Antibody design against the SgrAlc control protein

The target is the SgrAlc control protein from Pseudomonadota, possibly a single domain of it: MGPTSNFGPVIRSLRQRQRWSQERLAELANLNRTYVGEIERGDVVPSLLTAHKLAVALQTPLSVLIARCEHRATACGSGKPAGN

The starting antibody Fv, numbered sequentially along each chain, is: VH: QVQLVQSGAEVKKPGSSVKVSCKASGGTLSRHVVGWVRQAPGQGLEWVGSVTPIFDTINYARKFQGRVTITADKSSNIAYMELTSLRFEDTAVYYCARDSGYDDPYDISDDEFGMGVWGQGTTVTVSS VL: QSALTQPPSASGSPGQSVTISCTGTYNNIGAYDYISWYQQHAGKVPKLMIFEVSERPSGVPDRFSGSKSGNTASLTVSGLQAEDEADYYCSSIDDDEEIDVFGGGTKLTVL

All structures and binding outcomes here come from prediction, and none has been measured.

The first design puts leucine in place of heavy-chain Asp99 and arginine in place of heavy-chain Gly101, both in CDR-H3. It is a far poorer predicted binder than the start. Asp99 forms a salt bridge with target Arg17, which Gly101 only grazes, and the variant cannot be placed reliably. Removing a negative charge and adding a positive one beside an arginine is a likely cause.

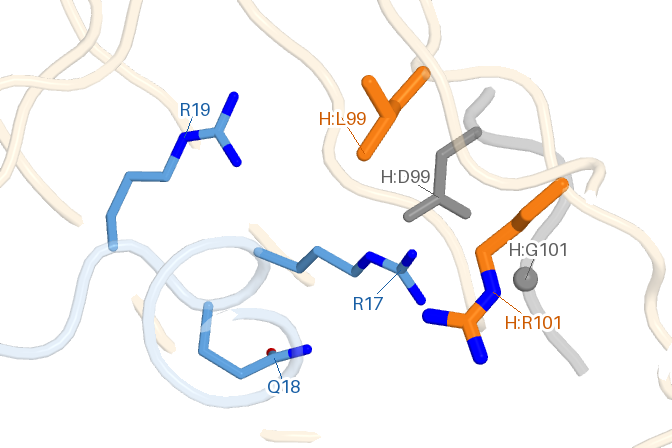
Heavy-chain Leu99 and Arg101 near target Arg17, Gln18 and Arg19, with old side chains gray, new ones orange and target residues blue. These views use one predicted model apiece and draw its polar contacts as dashes; the description keeps to bonds found in a majority of the models.

Next, in CDR-L1, come glycine in place of light-chain Ala31 and tryptophan in place of light-chain Tyr32. The pair is predicted to stabilize the complex and becomes the running best. Ala31 only brushes target Gln16, whereas Gly31 makes a backbone hydrogen bond to target Arg12. Trp32 keeps the tyrosine's contact with target Gln16 and reaches Arg19, plausibly because its ring is broader. Either swap could be responsible.

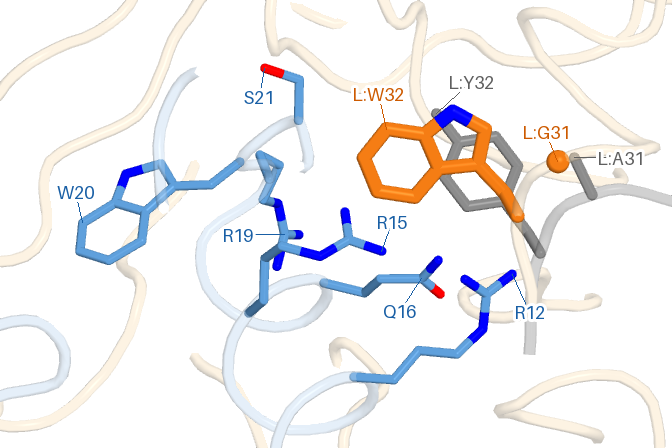
Light-chain Gly31 and Trp32 with target Arg12, Gln16 and Arg19.

With arginine in place of heavy-chain Asp99 and tyrosine back in place of light-chain Trp32, the design is much less likely to bind, by the model. No dependable pose emerges. Tyrosine is tolerated in the starting antibody, so suspicion falls on Arg99, which offers target Arg17 a like charge instead of a salt bridge.

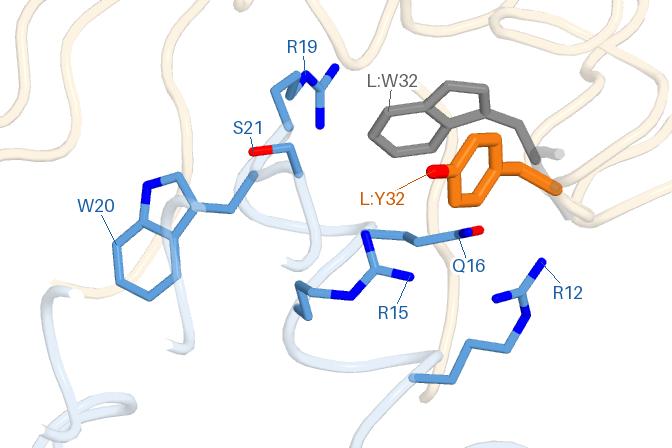
Light-chain Tyr32, laid onto the earlier pose, near target Gln16 and Arg19.

Threonine in place of heavy-chain Ile54, in CDR-H2, together with serine in place of heavy-chain Asp99, is expected to hurt. Thr54 still rests against target Gln59 but lacks the backbone hydrogen bond Ile54 makes there. Short, neutral Ser99 finds no lasting partner, so the bridge to target Arg17 goes too.

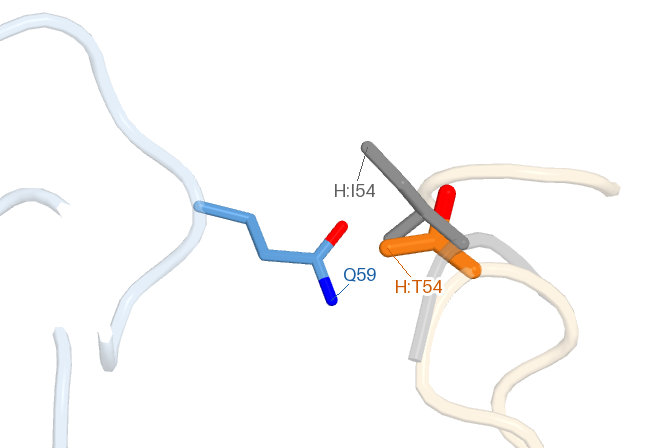
Heavy-chain Thr54 beside target Gln59.

Another design has isoleucine in place of heavy-chain Val33, in CDR-H1, and asparagine in place of light-chain Asp33, in CDR-L1. It is inferior by the score. Isoleucine meets target Arg19 just as valine does. Asparagine keeps the backbone hydrogen bond to target Gln16 but, being uncharged, loses the salt bridge to Arg12. The pose also shifts, and heavy-chain Asp99 trades target Arg17 for Arg19.

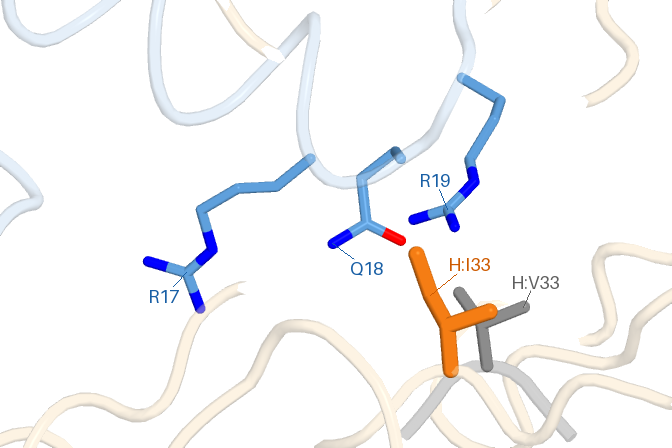
Heavy-chain Ile33 near target Arg17, Gln18 and Arg19.

Asparagine in place of light-chain Tyr34, in CDR-L1, and alanine in place of light-chain Asp100, in CDR-L3, are predicted to destabilize the complex. Tyr34 lies against target Gln16, Arg17 and Arg19, with hydrogen bonds to Gln16 and Arg19; the smaller asparagine holds only Gln16. Alanine cannot replace the salt bridge from Asp100 to target Arg19, so both swaps strip partners from the same arginine.

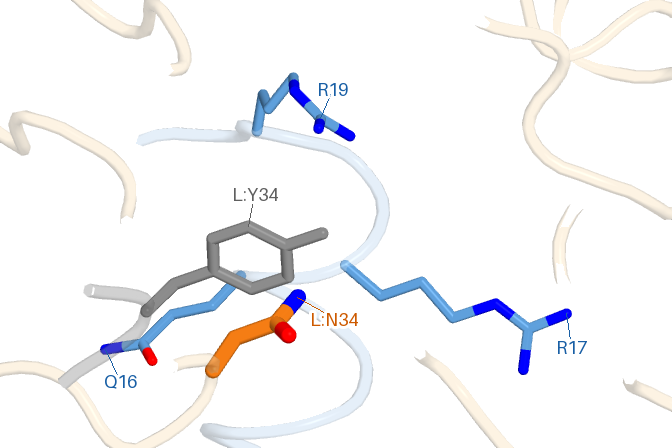
Light-chain Asn34 with target Gln16, Arg17 and Arg19.

Tryptophan in place of heavy-chain Phe55, in CDR-H2, combined with glutamate in place of light-chain Tyr34, gives a much poorer predicted binder. Phe55 nestles among target Gln18, Trp20, Leu58 and Gln59, and the bulkier tryptophan exchanges Gln18 for Ala57. Glu34 gains a salt bridge to target Arg17 and a hydrogen bond to Ser13 but leaves Arg19. The new polar contacts apparently do not repay what is lost.

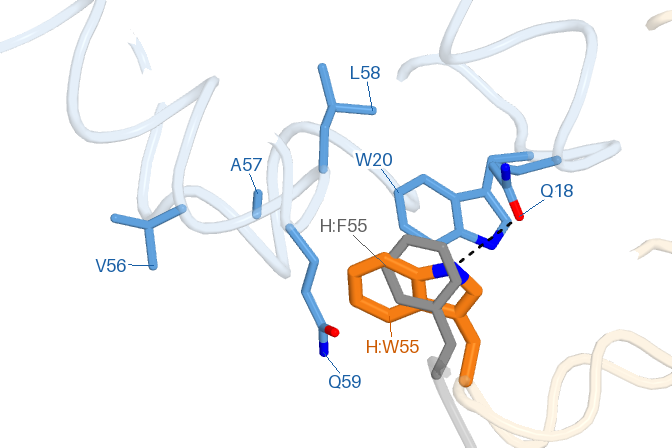
Heavy-chain Trp55 among target Gln18, Trp20, Ala57, Leu58 and Gln59.

Aspartate in place of light-chain Tyr34 and glutamine in place of light-chain Glu98, in CDR-L3, make binding less likely, by the model. Asp34 exchanges all the tyrosine's contacts for a salt bridge to target Arg17, and in a shifted pose heavy-chain Asp99 moves from that arginine to Arg19. Gln98 gives up glutamate's hydrogen bond to target Ser21 and salt bridge to Arg24, lying instead along Arg19, Trp20 and Ser21.

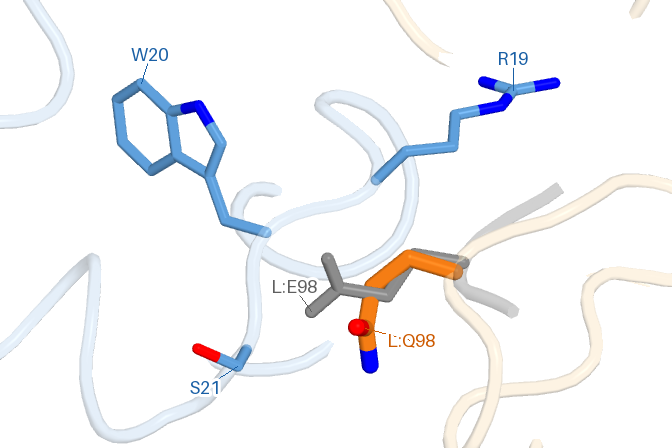
Light-chain Gln98 with target Arg19, Trp20 and Ser21, the old binder laid onto the new pose.

Asparagine in place of heavy-chain Tyr106, in CDR-H3, comes with arginine in place of light-chain Glu52, in CDR-L2, and the result is inferior by the score. Tyr106 covers the nonpolar target residues Pro61 and Val64, which small, polar asparagine hardly reaches. Arg52 keeps the hydrogen bond to target Ser13, though its positive charge may suit this arginine-rich surface poorly.

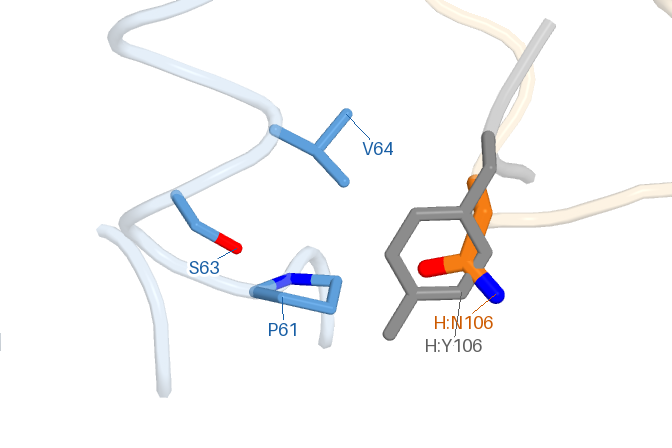
Heavy-chain Asn106 near target Pro61, Ser63 and Val64.

Isoleucine in place of heavy-chain Met115, in CDR-H3, and tyrosine in place of light-chain Glu98 are expected to help, and both join the running best. Either residue at heavy-chain 115 only skims target Arg19. Tyr98 gives up the polar bonds to target Ser21 and Arg24 and spreads across Arg19, Trp20 and Ser21. Glutamine reaches the same residues in an inferior design, so either the ring suits this patch better or the accompanying swaps make the difference.

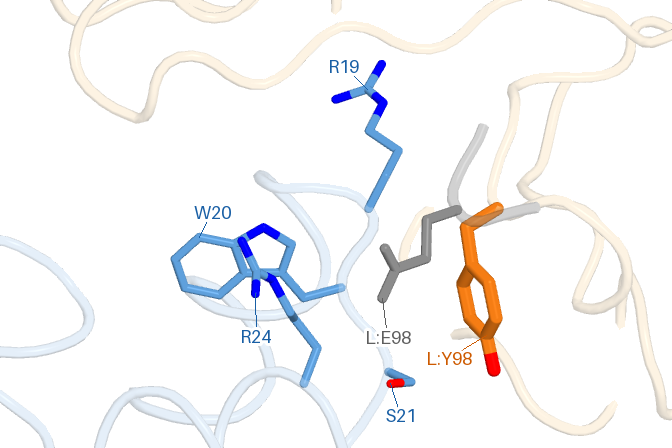
Light-chain Tyr98 with target Arg19, Trp20, Ser21 and Arg24.

With asparagine in place of heavy-chain Ser30, in CDR-H1, and tyrosine in place of heavy-chain Glu112, in CDR-H3, the design is a poorer predicted binder. Neither position has a consistent target contact before or after, so the contacts offer no explanation.

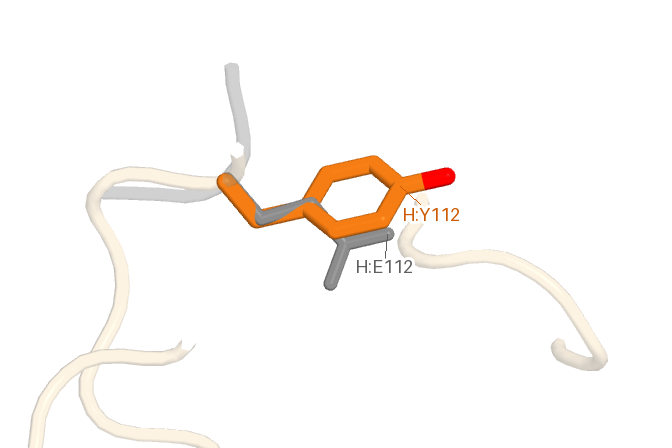
Heavy-chain Tyr112, with no target residue close enough to draw.

Glutamate in place of heavy-chain Asp99 and arginine in place of light-chain Tyr34 are predicted to destabilize the complex. Glu99 preserves the salt bridge to target Arg17. Arg34 still lies against target Gln16 and Arg17, but it loses the tyrosine's hydrogen bonds and brings positive charge close to Arg19, making it the likelier liability.

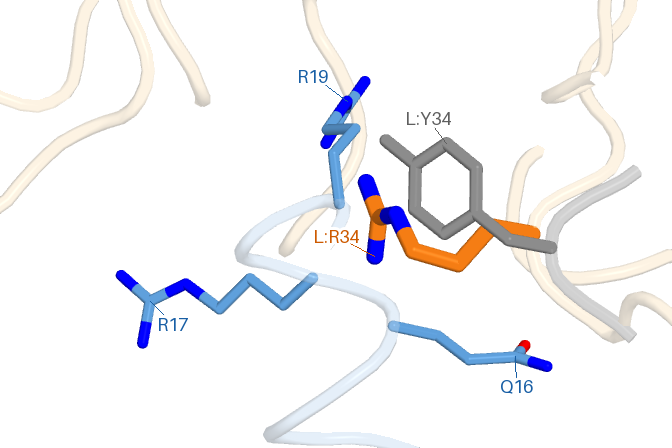
Light-chain Arg34 with target Gln16, Arg17 and Arg19.

Aspartate in place of light-chain Gly31, with tyrosine in place of light-chain Trp32, is expected to hurt. Asp31 replaces glycine's backbone hydrogen bond to target Arg12 with a salt bridge, but light-chain Asp33 loses its own bridge to that arginine, so the pairing merely moves. Tyr32 meets target Gln16 as tryptophan does, while heavy-chain Tyr106 slips off target Val64.

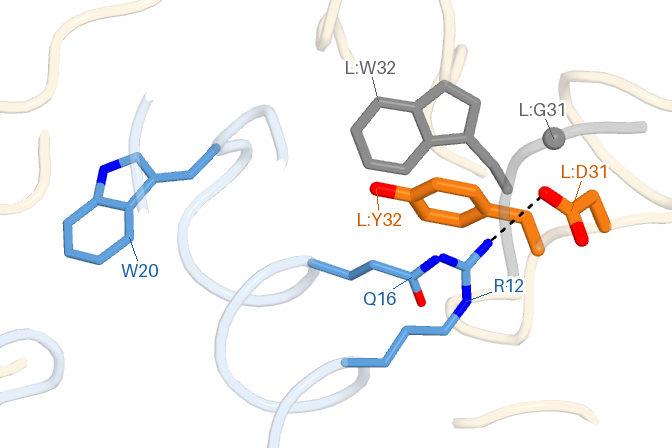
Light-chain Asp31 and Tyr32 near target Arg12, Gln16 and Trp20.

Aspartate in place of heavy-chain Phe113, in CDR-H3, and threonine in place of light-chain Glu52 leave the design less likely to bind, by the model. The phenylalanine ring lies against target Ser13, Leu14 and Arg17; aspartate keeps only Arg17, adding a salt bridge. The shorter Thr52 loses the hydrogen bond to target Ser13. An extra charge pair seems a poor exchange for these losses.

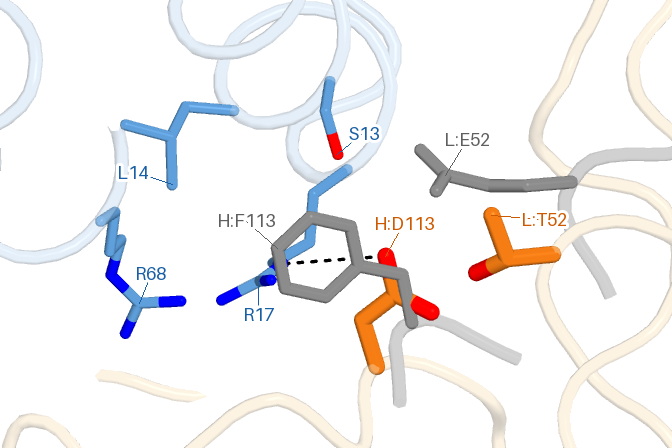
Heavy-chain Asp113 and light-chain Thr52 with target Ser13, Leu14, Arg17 and Arg68.

Asparagine in place of heavy-chain Asp99 and leucine in place of light-chain Asp100 yield a poorer predicted binder. Both swaps remove a salt bridge. Asn99 has no steady hold on target Arg17, and Leu100 merely leans against target Arg19. Asparagine is about the size of aspartate, which suggests that charge is what holds Arg17.

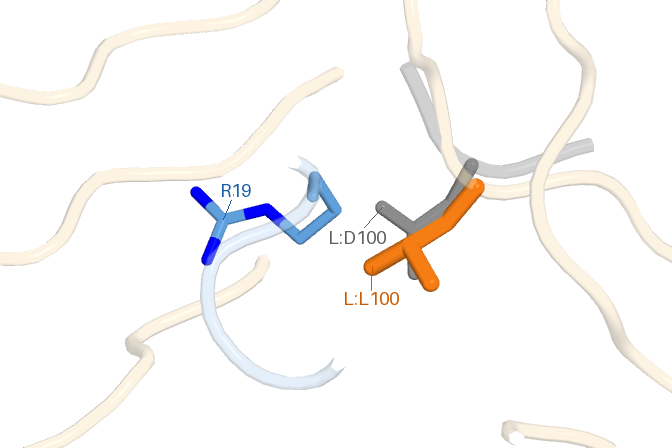
Light-chain Leu100 beside target Arg19.

Tyrosine in place of heavy-chain Glu112 returns, now with valine in place of light-chain Ile35, in CDR-L1. This design is superior by the score and becomes the running best. Neither position contacts the target steadily before or after, but the pose shifts. Heavy-chain Val33 and Thr52 engage target Gln18, and heavy-chain Thr57 hydrogen bonds to target Trp20, while light-chain Tyr34 loses its hydrogen bonds. The effect is presumably indirect, and since Tyr112 also appears in an inferior design, it cannot take the credit alone.

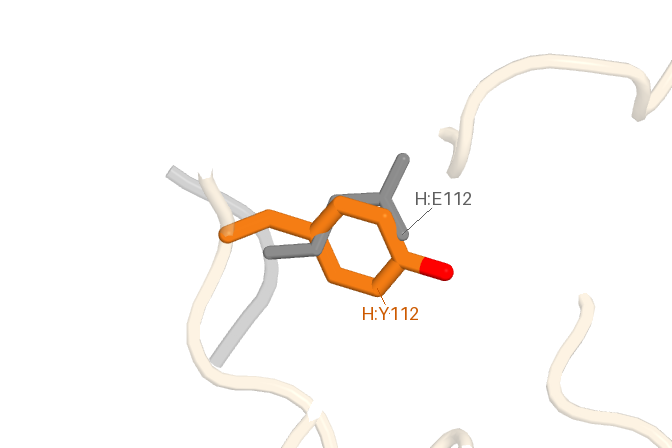
Heavy-chain Tyr112, with no target residue near enough to show.

This design is the best overall and a far better predicted binder than the start, with a confidently modelled interface. It carries heavy-chain Tyr112 and Ile115 and light-chain Gly31, Trp32, Val35 and Tyr98: VH: QVQLVQSGAEVKKPGSSVKVSCKASGGTLSRHVVGWVRQAPGQGLEWVGSVTPIFDTINYARKFQGRVTITADKSSNIAYMELTSLRFEDTAVYYCARDSGYDDPYDISDDYFGIGVWGQGTTVTVSS VL: QSALTQPPSASGSPGQSVTISCTGTYNNIGGWDYVSWYQQHAGKVPKLMIFEVSERPSGVPDRFSGSKSGNTASLTVSGLQAEDEADYYCSSIDDDEYIDVFGGGTKLTVL

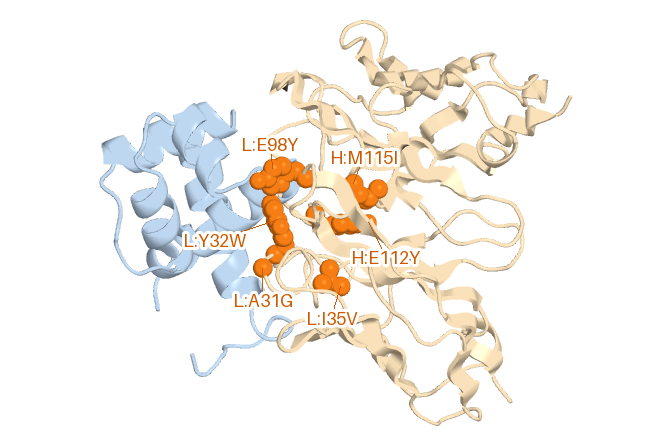
The whole final complex, target pale blue and binder pale orange, with side chains that differ from the start as orange spheres.

For this target, the predictions favor acidic side chains facing its arginines: heavy-chain Asp99 at target Arg17, light-chain Asp33 at Arg12 and light-chain Asp100 at Arg19. Heavy-chain Asp111 also pairs with target Arg68, though no swap tests it. Around these bridges they favor aromatic rings: light-chain Trp32, Tyr34 and Tyr98 along target Gln16 to Ser21, heavy-chain Phe113 at target Leu14 and Arg17, heavy-chain Phe55 at target Trp20 and Leu58, and heavy-chain Tyr106 over target Pro61 and Val64.

They disfavor neutralizing the bridging aspartates, placing positive charge near target Arg17 or Arg19, and trading a well-seated ring for a small polar residue or another salt bridge. Because every swap comes with a partner, these preferences are inferred from patterns across designs.